Engineer: The target is a type II toxin-antitoxin system RelE/ParE family toxin from an unclassified Campylobacter.

Target sequence: MRKITYNSRFESEILGIVEFIARRDGFARAEKLYNEIYAKIAKIPYMPFAYRLDPMANDKNTRDLIYKGFVVPFYISSDKIEILGIYKANLWSGGQNYDMP

Starting nanobody: QVQLVESGGRLVQTGGSLRLSCAASGDTFSIKSMGWFRQAPGKEREFVAAIVFSIDFTYYADSVAGRFTISRDNAKNTVALQMNSLKPEDTAIYYCAASKRLLTSTGVDYWGQGTQVTVSS

Predicted structure:
């Protein structure tokens, strides 16, 4: 199975999401989402090519995990899965833009 | 590896204040967050407070929010827990904790030995 690595962009973005939710709804709600996202990421190596193609990338190895309105783009190489970032999908724009909690 | 050493636990009266300190030593570059848990007799260890170093984000359990404040001394790899308006239910062993990621109820990489806090009525 491919190993998971985390881009520093993801590490920064997930903390921003946690902070936003914790300030709004309390840490317990933020912690739950944080753990759920990592649990979903841990499942990626089982069937990495079953995830949708990332519409912003022009290659077949960049895929999205989508969970509760969050988008987690990742890159599939021969031996690794690199988690590239995380952002909240904008329901009104129809697009996927970085830095949207 | 990382070693965490707590200090400051003692007996205080209800309504009083107490400041706990935790010093980290060893491979401290790997630590992204530090905080405090506590365990009362006969109860499970519970999260109290934490700080994420990169963004200075602090977060608290609901039971202590507004009464406890966590802070950091960047130059000393030390975090402190200021505990005000103490109640008998705050009686517990307080443990310093550290994480290579976000410190959570189940995501702790390093533990201290604990320091006893006793709040008398």
């Amino acid at each position: 199975m491919r190993k998971i690595t985390y881009n520093s962009r993801f590490e920064s973005e997930i903390l921003g999401i946690v902070e936003f939710i914790a300030r709004r709804d309390g840490f317990a709600r933020a912690e739950k989402l944080y753990n759920e996202i990592y649990a979903k990421i841990a499942k990626i190596p089982y069937m990495p090519f079953a995830y949708r193609l990332d519409p912003m990338a022009n290659d077949k190895n960049t895929r999205d995990l989508i969970y509760k309105g969050f988008v987690v783009p990742f890159y599939i190489s021969s031996d690794k899965i690199e988690i590239l970032g995380i952002y909240k999908a904008n329901l009104w724009s129809g697009g996927q833009n970085y830095d949207m909690p | 590896q990382v070693q965490l050493v707590e200090s400051g636990g003692r007996l205080v009266q209800t309504g009083g204040s107490l400041r706990l300190s935790c010093a980290a030593s060893g491979d401290t570059f790997s630590i992204k967050s530090m905080g405090w848990f506590r365990q009362a007799p006969g109860k499970e260890r519970e999260f109290v407070a934490a700080i994420v170093f990169s963004i200075d984000f602090t977060y608290y359990a609901d039971s202590v929010a507004g009464r406890f404040t966590i802070s950091r001394d960047n130059a000393k790899n030390t975090v402190a827990l200021q505990m005000n308006s103490l109640k008998p239910e705050d009686t517990a062993i307080y443990y310093c904790a550290a994480s290579k990621r976000l410190l959570t109820s189940t995501g702790v990489d390093y533990w201290g030995q604990g320091t006893q806090v006793t709040v008398s009525s």

Analyst: All structures and binding outcomes here are computed predictions, not laboratory measurements.

Engineer: Numbering each chain sequentially, the first step is L102F+T104F in the binder's CDR3. What happens?

Analyst: Leu102 lies against the target's Leu15, Val18, Phe27 and Tyr34, with a backbone hydrogen bond to Tyr34, while Thr104 meets target Glu31 and Tyr34. Predicted binding is much weaker, so the starting design remains the parent. The nanobody can no longer be placed reliably. The rings may overcrowd this helical surface, but their effects cannot be separated here.

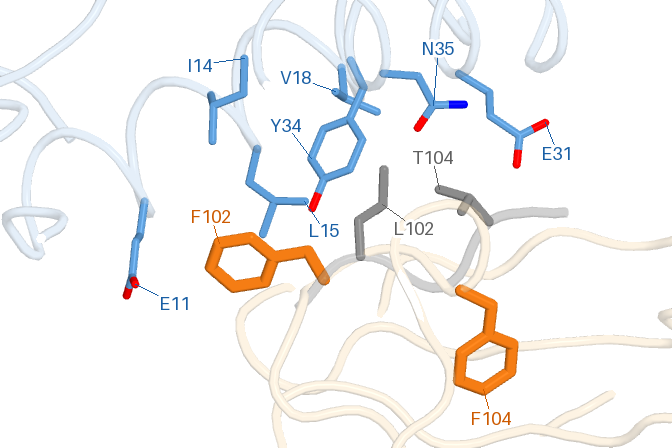
L102F+T104F, with old side chains in gray, new ones in orange, and target residues including Leu15, Val18, Glu31 and Tyr34 in blue. Throughout, dashed lines are the polar contacts of just the one model drawn; the description keeps to bonds found in a majority of the models.

Engineer: What about Y59F, in CDR2?

Analyst: Tyr59 rests against target Phe27. Removing its hydroxyl is computed to be unfavorable, and the parent stays. Phenylalanine still meets Phe27, so the contacts do not explain the loss.

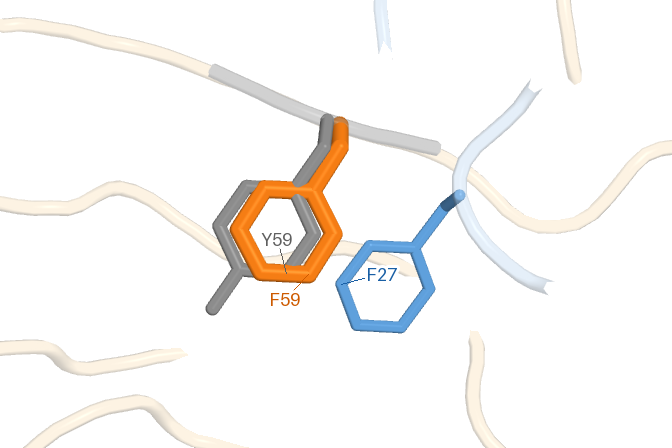
Y59F beside target Phe27.

Engineer: How does L103F fare in CDR3?

Analyst: Leu103 only grazes target Phe27. The change is predicted to be highly damaging and is dropped. No dependable binding arrangement emerges. Perhaps the rigid ring does not fit or distorts the loop, since even a residue with little target contact can have limited room.

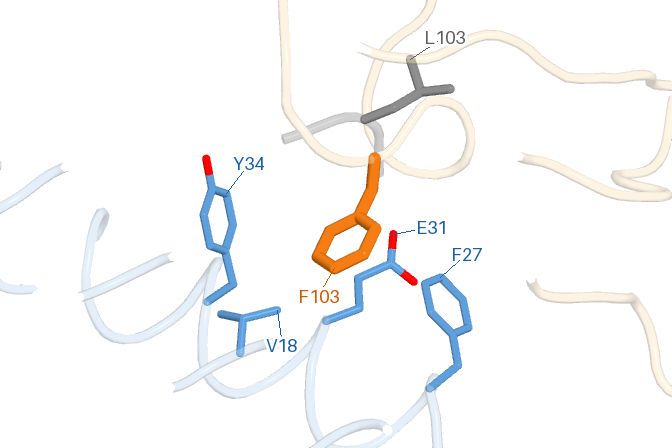
L103F with target Val18, Phe27, Glu31 and Tyr34.

Engineer: And T58P, in CDR2?

Analyst: Thr58 has no consistent contact with the target. The modelled interface improves, and this design becomes the parent. Proline makes no steady contact either, but its binder neighbor Phe57 now reaches target Arg23. Because proline restricts the backbone, it may hold the loop in a shape that presents that ring better.

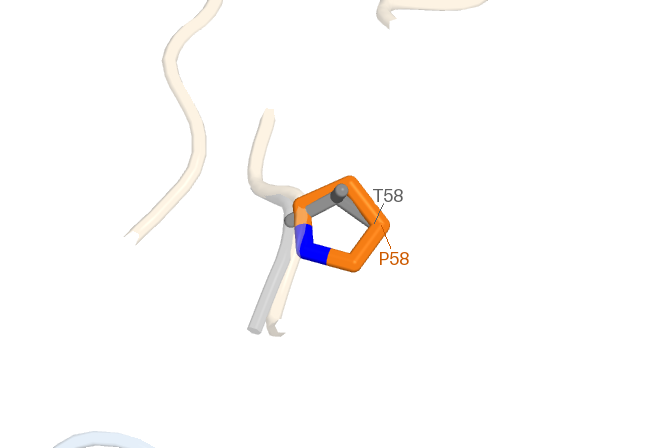
T58P, with no target residue near enough to be drawn.

Engineer: With Pro58 in place, what does Y59L do?

Analyst: It replaces the aromatic side chain lying against target Phe27. Predicted binding is weaker, so Tyr59 is kept. Leucine still touches Phe27, but binder Leu102 loses its own contact with that ring. Since phenylalanine also falls short, the whole tyrosine, hydroxyl included, may help position this part of the interface.

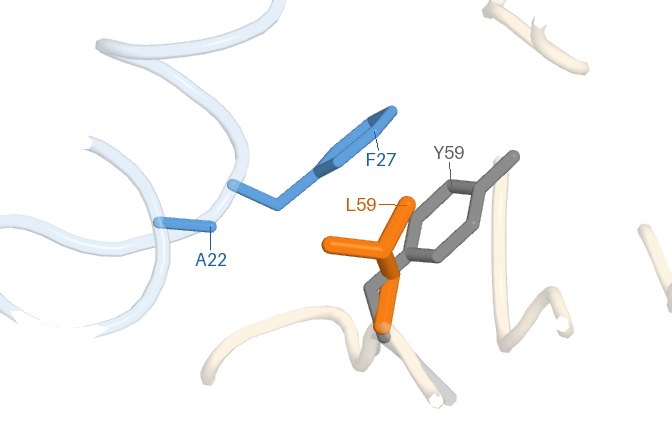
Y59L with target Ala22 and Phe27.

Engineer: What happens with L102F alone?

Analyst: In the parent, Leu102 sits among target Leu15, Val18, Phe27 and Tyr34. The change is predicted to be deleterious and is not carried forward. Phenylalanine loses Leu15 while keeping the other contacts. Both side chains are hydrophobic, which suggests that this patch prefers leucine's branched shape to a larger, flat ring.

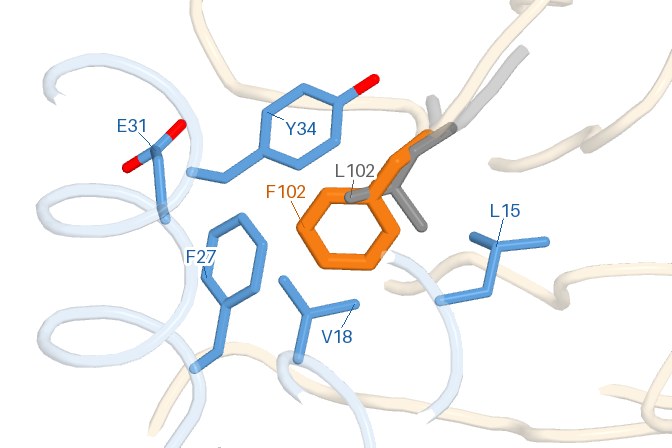
L102F among target Leu15, Val18, Phe27, Glu31 and Tyr34.

Engineer: And L102P at the same position?

Analyst: Proline replaces the leucine in that same hydrophobic patch. The modelled interface deteriorates sharply, and Leu102 stays. With the binder's placement uncertain, there are no new contacts to trust. Proline probably reaches too little of the patch, and its backbone constraint may also bend CDR3 out of position.

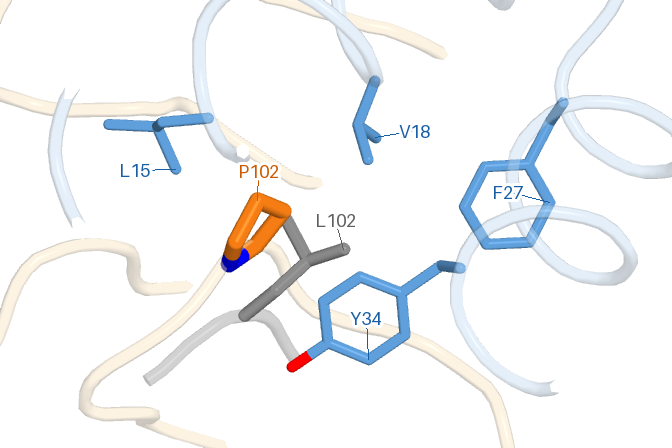
L102P with target Leu15, Val18, Phe27 and Tyr34.

Engineer: The next step is T104G. What is the result?

Analyst: Thr104 leans on target Glu31 and Tyr34. Removing its side chain is computed to be unfavorable, leaving the parent as it is. Glycine only brushes target Phe27 and Glu31, and binder Phe47 loses contact with Phe27. Threonine likely supplies some packing and keeps the loop less flexible than glycine does.

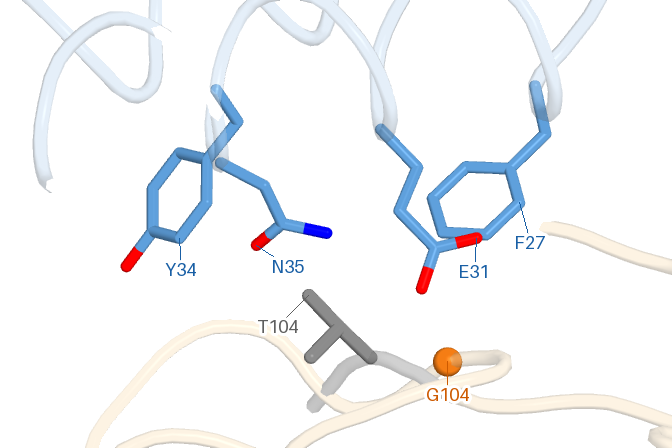
T104G with target Phe27, Glu31, Tyr34 and Asn35.

Engineer: What about R101S, also in CDR3?

Analyst: In this parent, Arg101 lies against target Tyr38 and hydrogen-bonds to it. Predicted binding is far weaker with serine, so the change is discarded. Ser101 loses Tyr38 and makes only glancing contact with target Tyr34. It seems too short to replace what arginine provides.

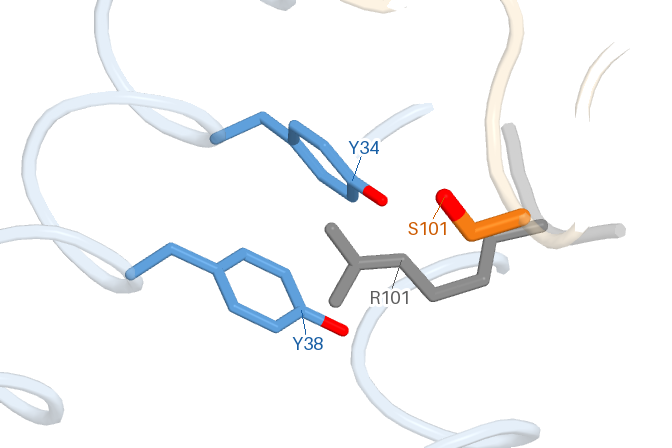
R101S with target Tyr34 and Tyr38.

Engineer: How does F57Y turn out in CDR2?

Analyst: Phe57 covers Glu19, Ala22 and Arg23 along a target helix. Adding a hydroxyl is predicted to be severely damaging, and Phe57 is retained. The complex has no reliable geometry, so the cause is uncertain. The hydroxyl might crowd the helix or become buried without a hydrogen-bond partner.

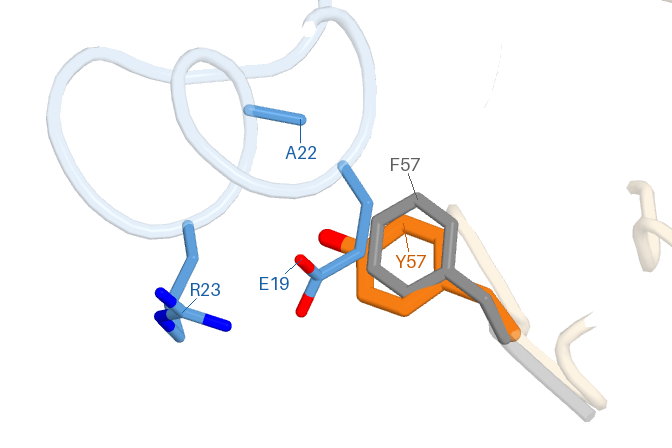
F57Y with target Glu19, Ala22 and Arg23.

Engineer: What does L102N+S105P do in CDR3?

Analyst: Leu102 occupies the hydrophobic patch, while Ser105 hydrogen-bonds to target Glu31 through both backbone and side chain. The pair is computed to be very unfavorable, and the parent stands. No convincing bound arrangement remains. Asparagine brings a polar amide to a nonpolar surface, and proline lacks both the backbone NH and the hydroxyl that can donate to glutamate. Either change, or both, could be responsible.

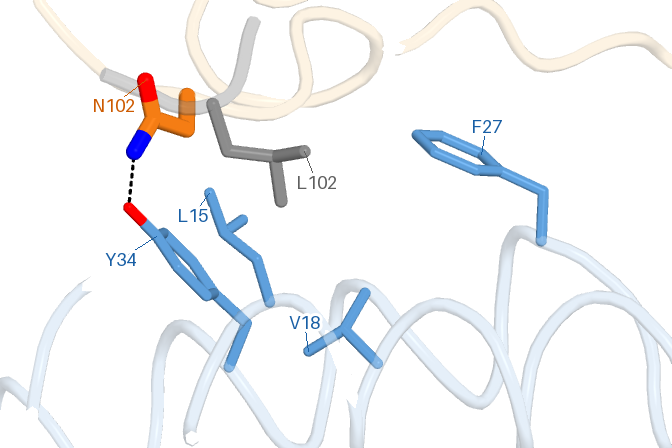
L102N with target Leu15, Val18, Phe27 and Tyr34.

Engineer: What happens with R101L?

Analyst: This removes the arginine that touches and hydrogen-bonds to target Tyr38. Predicted binding is stronger, and Leu101 joins Pro58 in the parent. Leucine gives up Tyr38 and settles against target Glu11, Leu15 and Tyr34. It probably extends the hydrophobic contact made by binder Leu102. The serine result suggests that simply removing the charge is not enough.

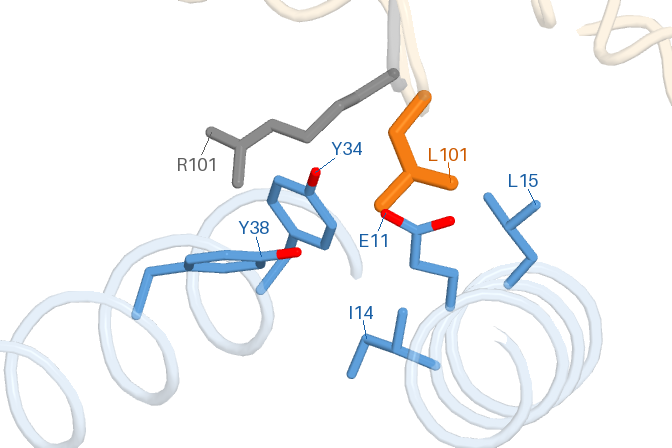
R101L with target Glu11, Ile14, Leu15, Tyr34 and Tyr38.

Engineer: And V52I, in CDR2?

Analyst: Val52 touches target Leu15. The change is predicted to be neutral, so the parent keeps valine. Isoleucine also touches Leu15, while binder Ile55 loses its contact there. The extra carbon may just redistribute the packing around that target leucine.

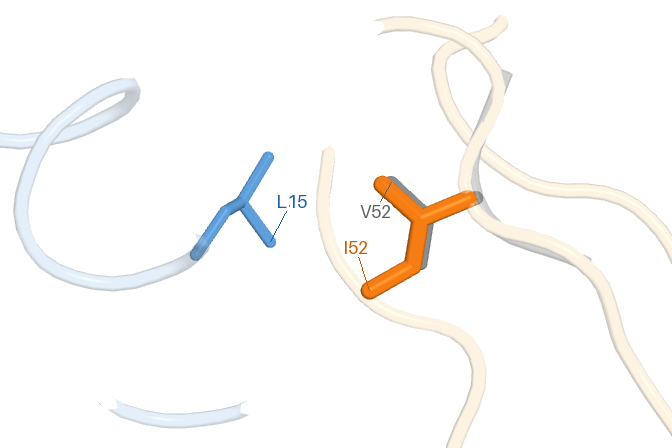
V52I beside target Leu15.

Engineer: How does L101Y compare with the parent?

Analyst: Leu101 contacts target Glu11, Leu15 and Tyr34. With tyrosine, the modelled interface deteriorates greatly, and leucine stays. The new ring merely skims Tyr34. Taken together, the variants suggest that this position needs both reach and a suitable shape: serine is too short, tyrosine too bulky and rigid, flexible arginine workable, and leucine the closest fit.

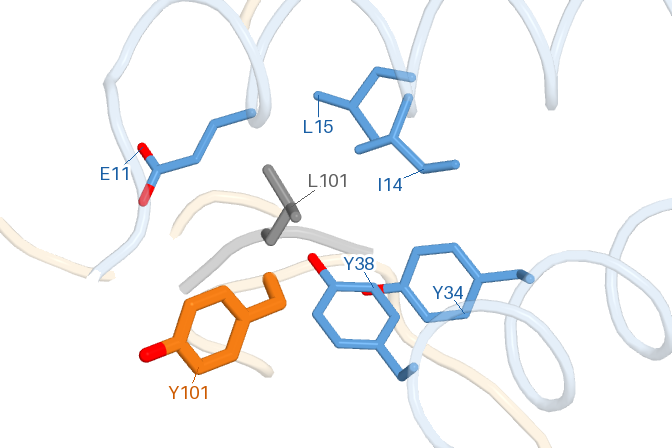
L101Y with target Glu11, Ile14, Leu15, Tyr34 and Tyr38.

Engineer: What about S54R, in CDR2?

Analyst: Ser54 makes marginal contact with target Leu15. The change is predicted to be deleterious and is set aside. Arginine only brushes target Ser12 and gains no salt bridge. A long, charged side chain without a partner may cost more than it contributes here.

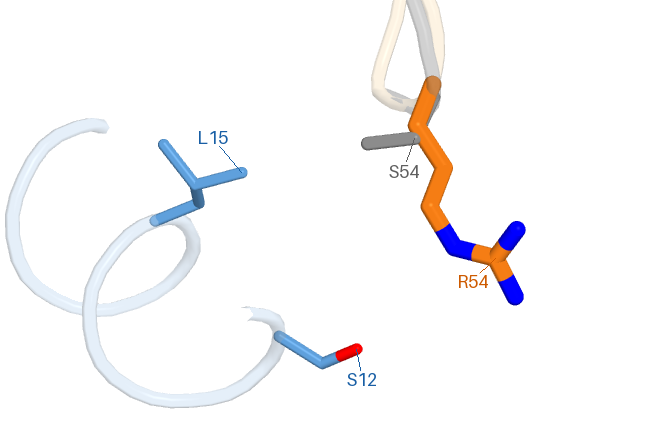
S54R with target Ser12 and Leu15.

Engineer: What does I55R+L103V do, across CDR2 and CDR3?

Analyst: Ile55 lies against target Leu15 and Glu19, while Leu103 grazes target Phe27. The pair is predicted to be advantageous and becomes the parent. Arg55 keeps the isoleucine's contacts, adds target Gly16 and forms a salt bridge with Glu19. Val103 still hardly meets Phe27. Arginine's nonpolar stem and charged tip plausibly suit this mixed surface, but neither change appears alone, so the gain belongs to the pair.

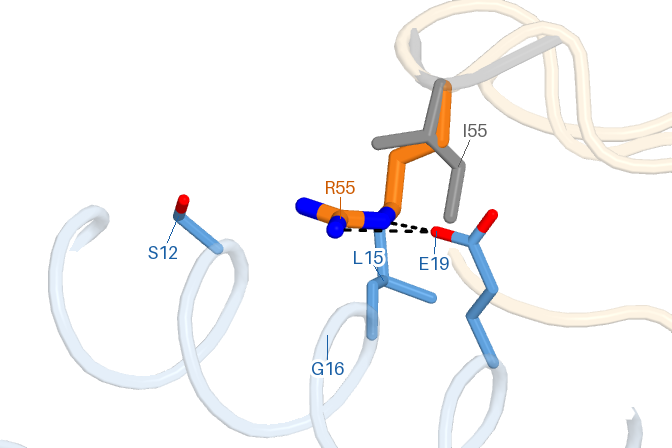
I55R with target Ser12, Leu15, Gly16 and Glu19.

Engineer: Which design is best overall?

Analyst: The one carrying I55R+T58P+R101L+L103V. Its predicted binding is much stronger than the starting nanobody's, and its interface is modelled with confidence.

Final sequence: QVQLVESGGRLVQTGGSLRLSCAASGDTFSIKSMGWFRQAPGKEREFVAAIVFSRDFPYYADSVAGRFTISRDNAKNTVALQMNSLKPEDTAIYYCAASKLLVTSTGVDYWGQGTQVTVSS

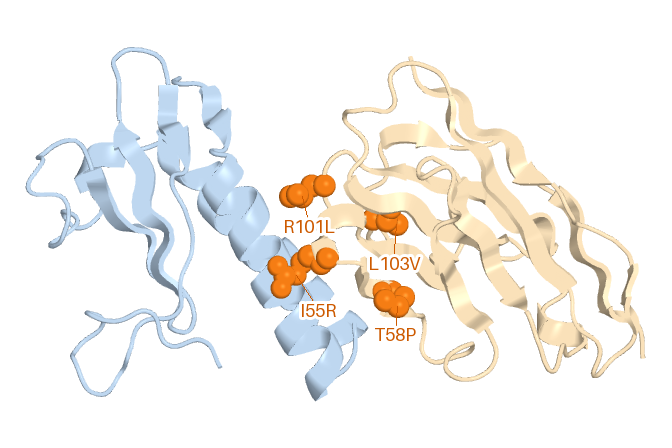
The whole final complex, with the target in pale blue, the binder in pale orange, and side chains that differ from the start as orange spheres.

Engineer: What does this target want from a binder?

Analyst: The predictions favor closely fitting aliphatic side chains on the helical surface formed by target Leu15, Val18, Phe27 and Tyr34. Binder Leu101 and Leu102 supply them, supported by Val52, where isoleucine is also tolerated. The binder's aromatic positions are selective: phenylalanine at 57 against target Glu19, Ala22 and Arg23, and tyrosine at 59 against target Phe27. Proline at binder position 58 is favored too, perhaps for shaping the loop.

Around that core, the best model gives the target's glutamates polar partners. Binder Lys32, in CDR1, forms a salt bridge with target Glu11, and binder Arg55 forms one with target Glu19. Binder Ser105 hydrogen-bonds to target Glu31, with Thr104 packed alongside.

On the binder, the predictions argue against aromatic rings at 101 to 103, proline at 102, and cutting back to serine at 101 or glycine at 104. They also disfavor arginine at 54, where it finds no acidic partner, and swapping phenylalanine and tyrosine at either 57 or 59.